Interviewer: The target is an HTH marR-type domain-containing protein from Microlunatus, and the binder is a minibinder. Every structure here, and every effect on binding, comes from computation and not from a measurement.
Target sequence: MTDEEPAGCDINHPLITLTGLLIEAESALLARINSTLRSAGIATDAFEVLLRLSRSPGGRLRMSALSRQLTITTGGATRMMERLERDGLVRRVPGTADRRVVFAEVTETGRLELQRVIEVHVRDLIDVFTVRLEPDEVAALERGLRALRDSLTPADPAEDDPPE
Starting binder sequence: SGLLSYPQYLLKISVMVIRLERKYGMSEDVSVEKDEKNRIIIVKLDKENAVKNGLDEKEFEEFVQEFKDFLESQGIEYEYDEEKNIFIAYV

Co-folded model of the target and the binder:
């Protein structure tokens, strides 16, 4: 017999080990990223908002989409936006098709801040991943994580994005 | 509480604090203090500053309850001072 089968009571099952490693590695990475970004002068949530807005068409997202995509409470999103607006990194703009809809939009200052922080962030990620893993290991990890996310994450409900 | 080292408990608590402060928009309102000598970890919530920035009572209570649930799920003995909004975790 050349294949191992999972046993119902096998506490050393390799997939149990793999799951624990994934959870532990994610926790350590989150703490390291938070430390690096804080040292660069930006909160992790602020960086995440700037990045997500900058990747969105027109540098903007509906406020409701932003809170859902970041998995934060509506009140949390509002407070975060107030901080980012105070710092001039984002602004709130009404929709052109429906002015009752509110968009979060990255400013030019926000794009420049993101650009500055991205350089520090990417340098750190290179040290995390490419010093410790071979290129084919990084590629395999990416493929595996994408497959897991795509199969385990519920399909995103259709979001009614009004025309701008 | 016996199974993990102090740095391992500090990592677990710090990560949960990061997740909760992000979820509730409280990234400026929570601090973690280390006291490895006494094997305690202190988490302080600045309710006054959070309220100044729009936190309501229900949201604050949800944050506190989620952190209690986390500590209990990890078997971490703790005290919470409701007047000062301070957690003391005994690890």
């Amino acid at each position: 017999m050349t294949d191992e089968e999972p046993a119902g009571c096998d506490i050393n099952h390799p997939l149990i080990t793999l799951t624990g490693l994934l959870i532990e590695a994610e926790s350590a990475l989150l703490a390291r990223i938070n430390s690096t970004l804080r040292s660069a002068g930006i909160a992790t949530d602020a960086f995440e908002v700037l990045l997500r807005l900058s990747r969105s068409p027109g540098g903007r997202l509906r406020m409701s989409a932003l809170s859902r995509q970041l998995t934060i409470t509506t009140g949390g999103a509002t407070r975060m936006m107030e901080r980012l607006e105070r710092d001039g990194l984002v602004r709130r703009v009404p929709g052109t098709a429906d002015r009752r809809v509110v968009f979060a939009e990255v400013t030019e200052t926000g794009r420049l801040e993101l650009q500055r922080v991205i350089e520090v962030h990417v340098r750190d990620l290179i040290d995390v991943f490419t010093v410790r893993l071979e290129p084919d290991e990084v590629a395999a990890l990416e493929r595996g994580l994408r497959a897991l996310r795509d199969s385990l994450t519920p399909a995103d409900p259709a979001e009614d994005d009004p025309p701008e | 509480s016996g199974l993990l080292s102090y740095p391992q408990y500090l990592l677990k608590i710090s990560v949960m604090v990061i997740r909760l402060e992000r979820k509730y928009g409280m990234s400026e309102d929570v601090s973690v203090e280390k006291d490895e000598k006494n094997r305690i970890i202190i988490v302080k919530l600045d309710k006054e500053n959070a309220v100044k920035n729009g936190l309501d009572e229900k949201e604050f209570e949800e944050f506190v309850q989620e952190f209690k649930d986390f500590l209990e799920s990890q078997g971490i003995e703790y005290e919470y001072d409701e007047e000062k909004n301070i957690f003391i975790a005994y690890v």
The first mutation is Ser31Thr, on the binder's first strand. What does it do?

Designer: It is predicted to be harmless, with no real change in binding. Ser31 has no lasting contact with the target, and neither does Thr31. Both are small and polar, so little is likely to change. The start remains the current lead.

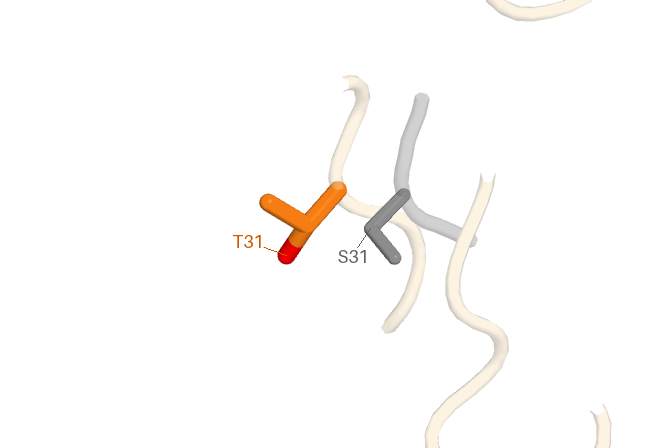
Ser31Thr in close-up, with the old side chain gray and the new one orange; target residues would be blue, but none is close enough to be drawn. Only one of the repeated predictions is pictured each time, with dashes for its possible hydrogen bonds; the text goes by what most predictions agree on, which may be fewer bonds.

Interviewer: Next, four mutations together: Arg19His, Lys23Leu and Tyr24Lys on the binder's first helix, and Glu59Lys on its second.

Designer: This mutant is expected to be a weaker binder, so the lead stays. In the lead, Arg19 forms a salt bridge with target Glu26, and Glu59 forms one with target Arg79. Lys23 and Tyr24 both lie against target Thr73, and their backbones hydrogen-bond to Thr73 and Arg79 respectively. The mutant's modelled pose is too uncertain to show what replaces these contacts. One likely problem is Lys59, which brings positive charge towards positive Arg79, but the four effects can't be separated.

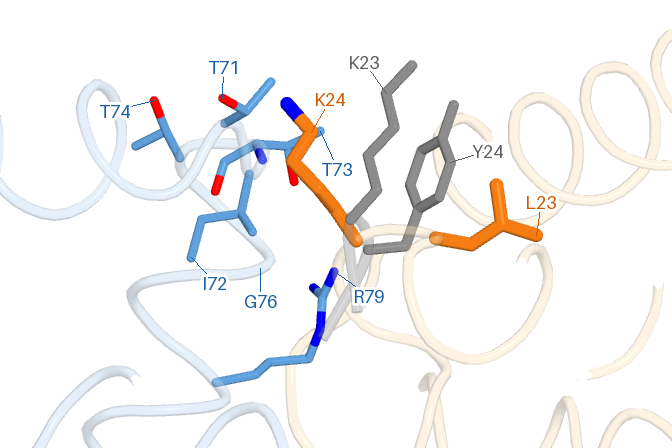
Lys23Leu and Tyr24Lys laid onto the earlier design's pose, near target Thr73, Thr74 and Arg79.

Interviewer: What about Ala50Thr, in a binder loop?

Designer: The predicted effect is neutral, and the lead is unchanged. Ala50 has no lasting target contact, while Thr50 only grazes target Arg79. Elsewhere, Glu28 gains a salt bridge with target Arg83 and Asn53 a hydrogen bond to target Arg86, while Gly54 loses its backbone hydrogen bond to Arg79. These gains and losses may roughly cancel.

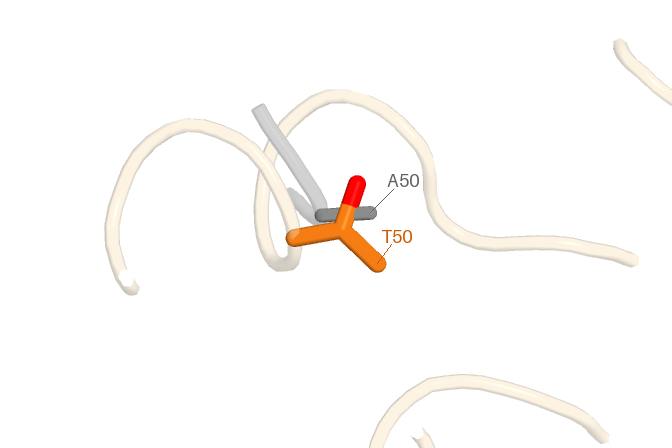
Ala50Thr in close-up, with no target residue close enough to be drawn.

Interviewer: Now Leu11Glu, Arg19Met and Arg22Glu on the first helix, with Glu59Ser on the second.

Designer: The predicted effect is negative, and the mutant is dropped. Leu11 rests on target Ala28. Arg19 and Glu59 hold their salt bridges with target Glu26 and Arg79. Arg22 pairs with target Glu48 and also hydrogen-bonds to the backbone of target Leu70. The new contacts can't be read reliably. Glu22 would put negative charge near negative Glu48, a plausible cost, though no single mutation can be blamed.

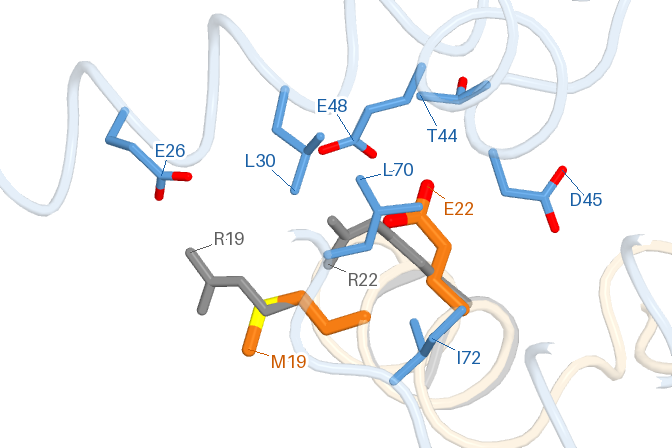
Arg22Glu and Arg19Met laid onto the earlier design's pose, near target Glu26, Glu48 and Leu70.

Interviewer: The next mutant combines Tyr24Gln on the first helix, Gly25Asn and Ser27Lys in the loop after it, and Leu55Glu on the second helix.

Designer: It is predicted to be harmful, so nothing carries forward. Tyr24 sits against target Thr73, Gly25 offers a backbone hydrogen bond to target Arg83, Ser27 hydrogen-bonds to target Asp45 and Arg83, and Leu55 covers part of target Arg79. With no dependable pose, the replacements' contacts stay unknown. Lys27 may suffer from like charge beside Arg83, but the mutations aren't tested apart.

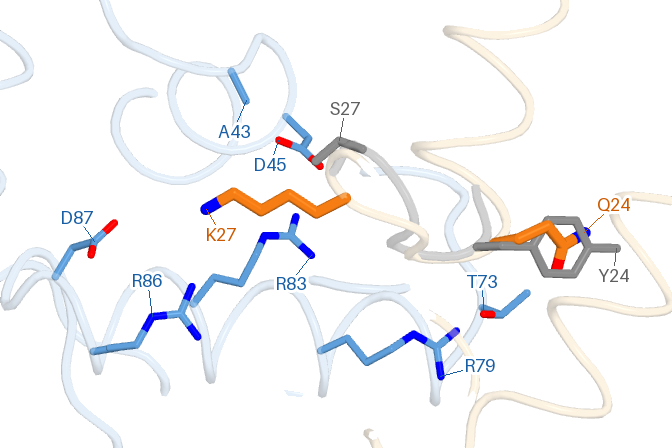
Tyr24Gln and Ser27Lys laid onto the earlier design's pose, near target Asp45, Thr73, Arg79 and Arg83.

Interviewer: And Met16Ala, on the first helix?

Designer: Binding is predicted to hold steady, so the lead stands. Neither Met16 nor Ala16 has a lasting target contact. Gly54's backbone hydrogen bond to target Arg79 disappears, as it does with Ala50Thr, again without a clear predicted cost. That bond is probably not essential.

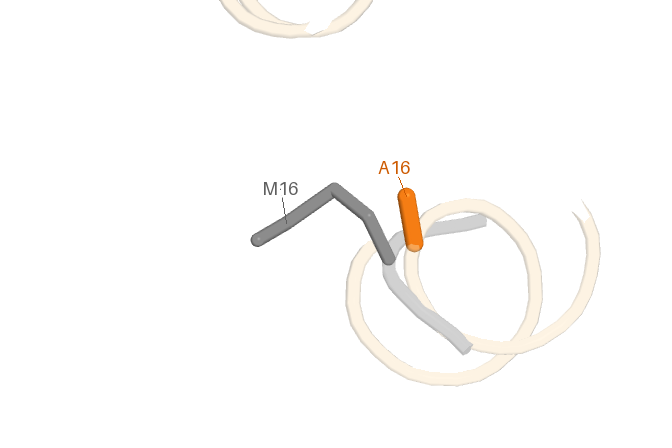
Met16Ala in close-up, with no target residue close enough to be drawn.

Interviewer: Lys23Arg keeps a positive charge on the first helix. How does it fare?

Designer: It is predicted to be harmless, neither helping nor hurting clearly, and is not adopted. Lys23 lies against target Thr73 and makes backbone hydrogen bonds with it. Arg23 keeps the backbone bonds but loses the side-chain packing. Around target Arg79, Tyr24 and Gly54 lose backbone hydrogen bonds and Glu59 loses its salt bridge, while Gly25 and Ala50 gain backbone hydrogen bonds and Asp29 a salt bridge. The retained backbone bonds may help explain the tolerance.

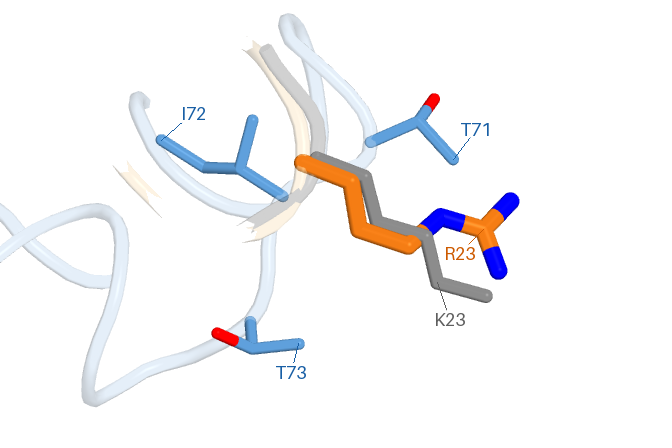
Lys23Arg in close-up, near target Thr71, Ile72 and Thr73.

Interviewer: Then Leu11Ala, Ile18Leu and Lys23His on the first helix, plus Glu28Leu in the loop.

Designer: The mutant is expected to be a weaker binder, and the lead holds. Leu11 touches target Ala28, Ile18 nestles against target Leu30 and Asn34, and Lys23 engages Thr73. Glu28 lies along target Arg83 and forms a salt bridge with target Arg86. The mutant's own contacts are too uncertain to interpret. Leu28 has no charge to offer Arg86, which may contribute, but the combination hides each mutation's share.

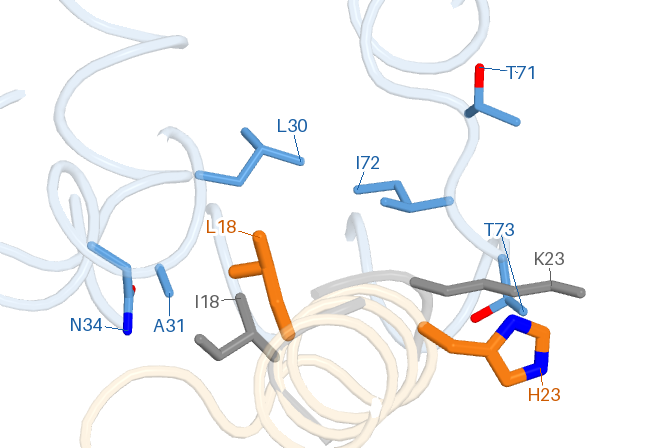
Lys23His and Ile18Leu in close-up, near target Leu30, Asn34 and Thr73.

Interviewer: What happens with Arg22Ala and Tyr24His on the first helix, and Leu55Tyr and Glu59Lys on the second?

Designer: The predicted effect is negative, so the lead is kept. The mutant gives up Arg22's contacts with target Glu48 and Leu70, Tyr24's place against Thr73, Leu55's packing on Arg79 and Glu59's salt bridge with Arg79. What forms instead is unclear. Lys59 again sets positive charge near Arg79, a likely but unproven part of the loss.

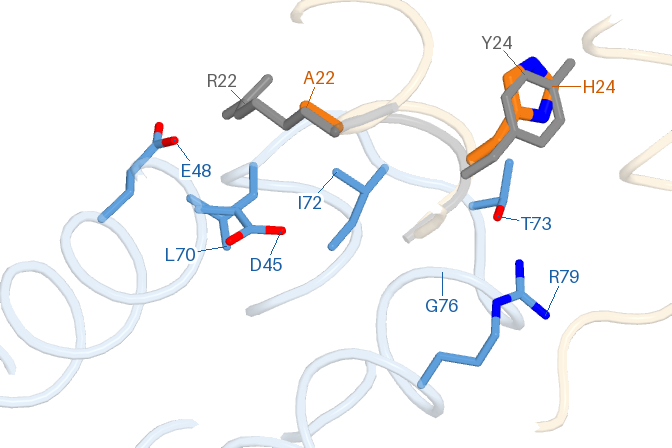
Arg22Ala and Tyr24His laid onto the earlier design's pose, near target Glu48, Leu70, Thr73 and Arg79.

Interviewer: Two mutations in the next mutant keep the charge: Glu28Asp in the loop and Glu59Asp on the second helix. They come with Leu11Tyr on the first helix and Asn53Phe in a loop.

Designer: It is predicted to be harmful and is set aside. Glu28 and Glu59 form salt bridges with target Arg86 and Arg79, Leu11 rests on Ala28, and Asn53 makes only slight contact with target Arg79 and Glu82. The model gives no reliable replacement contacts. Aspartate is shorter than glutamate, so its charge may reach these arginines less well, but the larger side chains at 11 and 53 confuse the picture.

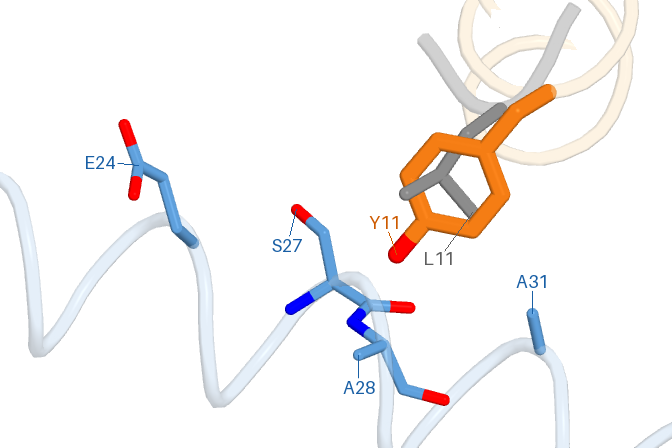
Leu11Tyr in close-up, near target Glu24, Ser27, Ala28 and Ala31.

Interviewer: Arg22Met is a single mutation on the first helix. Where does it lead?

Designer: It is expected to be a stronger binder, by a plain margin, and becomes the current lead. Arg22 has a salt bridge with target Glu48 and a hydrogen bond to Leu70's backbone. Met22 gives up both and instead rests against target Thr44 and Asp45. Gly54's backbone hydrogen bond to Arg79 also goes. A long, uncharged side chain seems to suit this spot, though the contacts alone don't show why it outweighs a salt bridge.

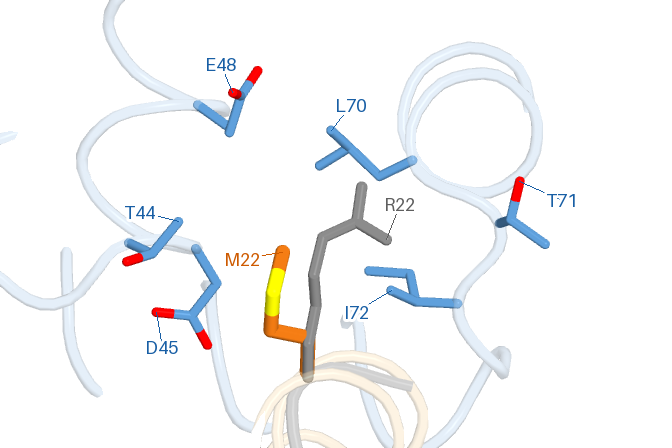
Arg22Met in close-up, near target Thr44, Asp45, Glu48 and Leu70.

Interviewer: With Met22 in place, the next mutant adds Met26Ala, Glu28Met and Asn53Leu in loops, and Leu55Lys on the second helix.

Designer: The predicted effect is strongly negative, and the Met22 design remains the lead. Met26 and Asn53 have only light contact with target Arg79, and Asn53 also brushes Glu82. Glu28 engages Arg83 and Arg86, and Leu55 packs against Arg79. No trustworthy new contacts appear. Replacing Glu28 removes negative charge from an arginine-rich patch, a reasonable suspect within an unresolved group.

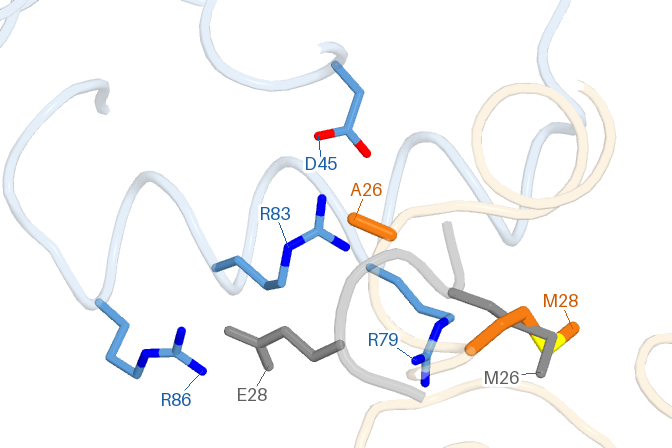
Met26Ala and Glu28Met laid onto the earlier design's pose, near target Asp45, Arg79, Arg83 and Arg86.

Interviewer: Leu11Val and Val15Phe on the first helix, Asp29Tyr in the loop and Leu55Asn on the second helix come next.

Designer: A large loss is predicted, making this a much weaker expected binder than the current lead. Leu11 and Val15 sit against target Ala28 and Ser27, Asp29 has a slight contact with Arg79, and Leu55 packs on Arg79. The mutant's contacts can't be assigned. Phe15 is much larger than valine and may crowd Ser27, but the other mutations could matter as much.

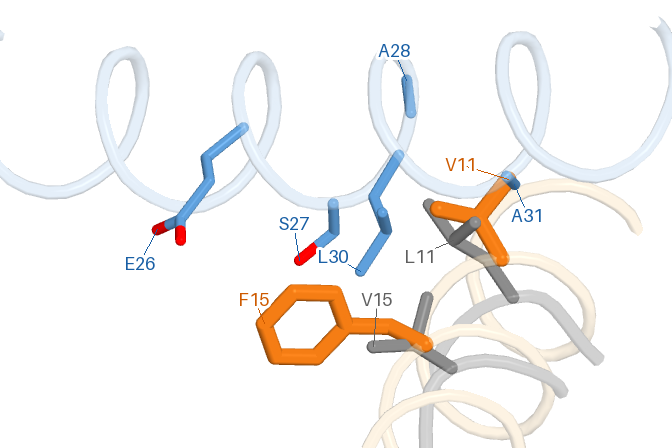
Val15Phe and Leu11Val in close-up, near target Ser27, Ala28 and Leu30.

Interviewer: The next combination is Leu3Phe near the start of the chain, Ser31Thr on the first strand, Ala50Thr in a loop and Gly54Ser on the second helix.

Designer: It is expected to be a far stronger binder, and all four mutations join Met22 in the new lead. Phe3 and Thr31, like the residues they replace, have no lasting target contact. Thr50 still only skims Arg79, and Ser54 loses Gly54's slight contact there. Nearby, Asp56 gains a salt bridge with Arg79 and Glu59 settles against Thr73, while Leu55 leaves Arg79 and Glu28 comes near target Asp87, also negative. The new salt bridge may help, but the contacts don't fully explain so large a gain. Ser31Thr and Ala50Thr are each neutral alone in the starting design, yet no variant isolates the source here.

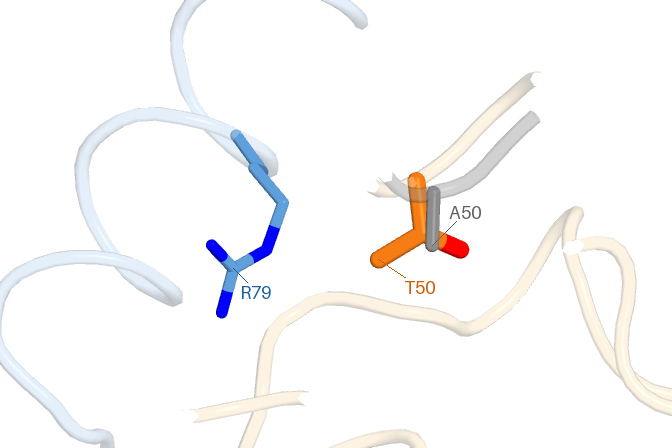
Ala50Thr in close-up, near target Arg79.

Interviewer: From this new lead, what does Tyr24Trp on the first helix do?

Designer: It is predicted to be harmful, so Tyr24 stays. Trp24 keeps the packing against Thr73 and the backbone hydrogen bond to Arg79, and Leu55 regains contact with Arg79. However, Ser27 loses its hydrogen bond to Arg83, Asp56 its salt bridge with Arg79, and Glu59 its hydrogen bond to Thr73. Tryptophan's greater bulk may disturb these polar neighbors.

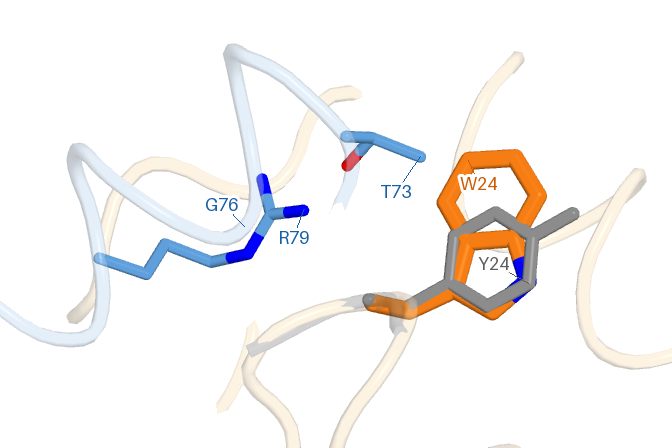
Tyr24Trp in close-up, near target Thr73, Gly76 and Arg79.

Interviewer: And Leu55Ile, on the second helix?

Designer: No meaningful change is predicted, and the lead keeps Leu55. Leu55 now packs against target Gly75, and Ile55 touches it only lightly. The two side chains are similar in size and both nonpolar, which probably explains the tolerance.

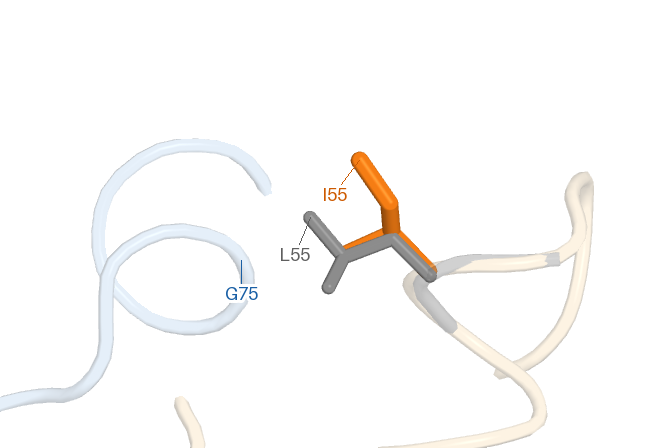
Leu55Ile in close-up, near target Gly75.

Interviewer: Asn85Gly lies on the binder's fourth strand. Does it matter?

Designer: Yes, the predicted effect is strongly negative, and the mutation is rejected. Neither Asn85 nor Gly85 has a lasting target contact. Yet Glu21 loses a salt bridge with target Arg38, Lys23 a backbone hydrogen bond to Thr73, and Ser27 a backbone hydrogen bond to Arg38. The harm seems indirect, and the contacts don't reveal how it arises.

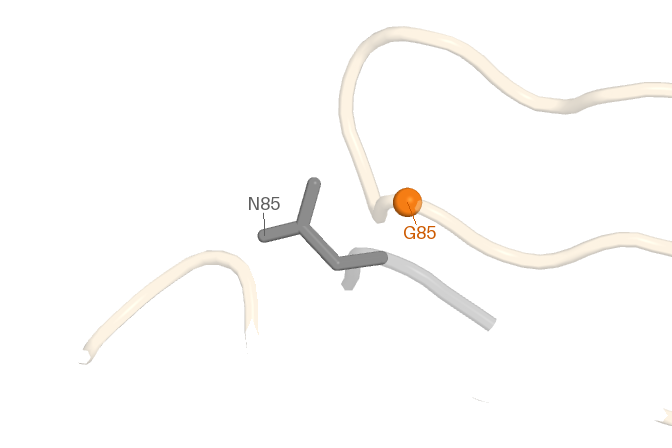
Asn85Gly in close-up, with no target residue close enough to be drawn.

Interviewer: Then Glu21Asp and Tyr24Leu on the first helix, Glu28Met in the loop and Glu59Arg on the second helix.

Designer: This mutant is expected to be a far weaker binder, and the lead survives. Glu21 pairs with Arg38, Tyr24 packs on Thr73, and Glu28 engages Arg83 and Arg86. Glu59 hydrogen-bonds to Thr73 and to the backbones of Gly75 and Gly76, besides its salt bridge with Arg79. The replacements' contacts remain unresolved. Arg59 would face Arg79 with like charge, a probable but not isolated cause.

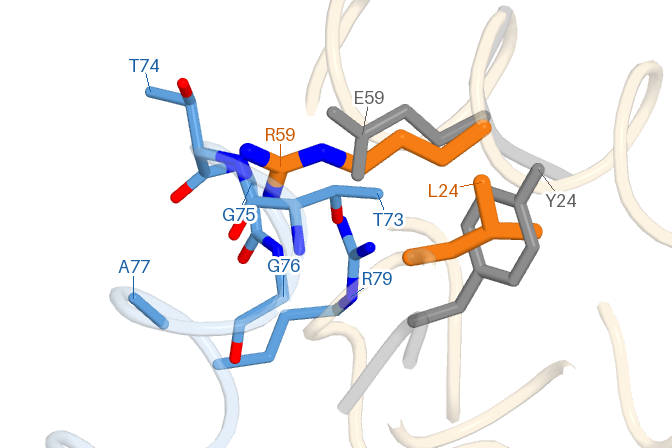
Glu59Arg and Tyr24Leu laid onto the earlier design's pose, near target Thr73, Gly75, Gly76 and Arg79.

Interviewer: Which design is best overall?

Designer: The lead carrying Leu3Phe, Arg22Met, Ser31Thr, Ala50Thr and Gly54Ser, which is predicted to bind far more strongly than the start. Of the five, only Met22 has a firm target contact.
Best design sequence: SGFLSYPQYLLKISVMVIRLEMKYGMSEDVTVEKDEKNRIIIVKLDKENTVKNSLDEKEFEEFVQEFKDFLESQGIEYEYDEEKNIFIAYV

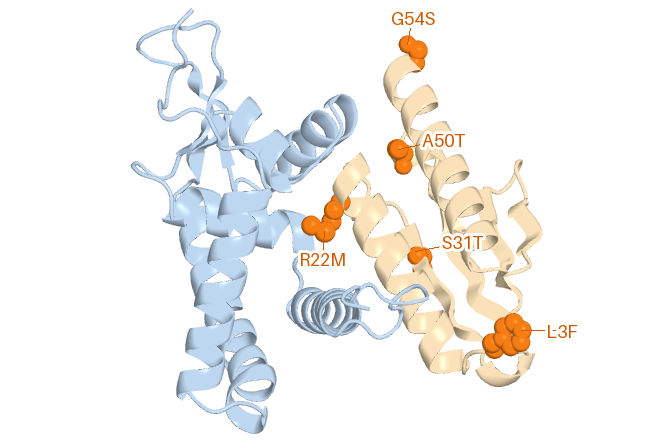
The whole final complex, with the target pale blue, the binder pale orange and the side chains that differ from the start shown as orange spheres.

Interviewer: What does this target want from a binder?

Designer: The predictions favor a first helix with small or medium nonpolar side chains at Val15 and Ile18, facing target Ser27, Leu30 and Asn34. Arg19 and Glu21 supply charges opposite to target Glu26 and Arg38. At 22, methionine is favored over arginine, a comparison made on its own. Lys23 tolerates arginine, and its backbone bonds to Thr73 persist. Tyr24 is best kept: even tryptophan is predicted to be worse.

Around target Arg79, Arg83 and Arg86, acidic side chains fit at Glu28, Asp56 and Glu59. Positive charge at 59 is best avoided, and even aspartate appears only in a losing combination. Ser27 suits a small polar role, while Leu55 can be leucine or isoleucine. Most other warnings at these positions come from grouped mutations, so they are cautions, not isolated effects. Finally, Asn85 deserves protection despite touching nothing on the target, because a residue away from the interface can still matter to the prediction.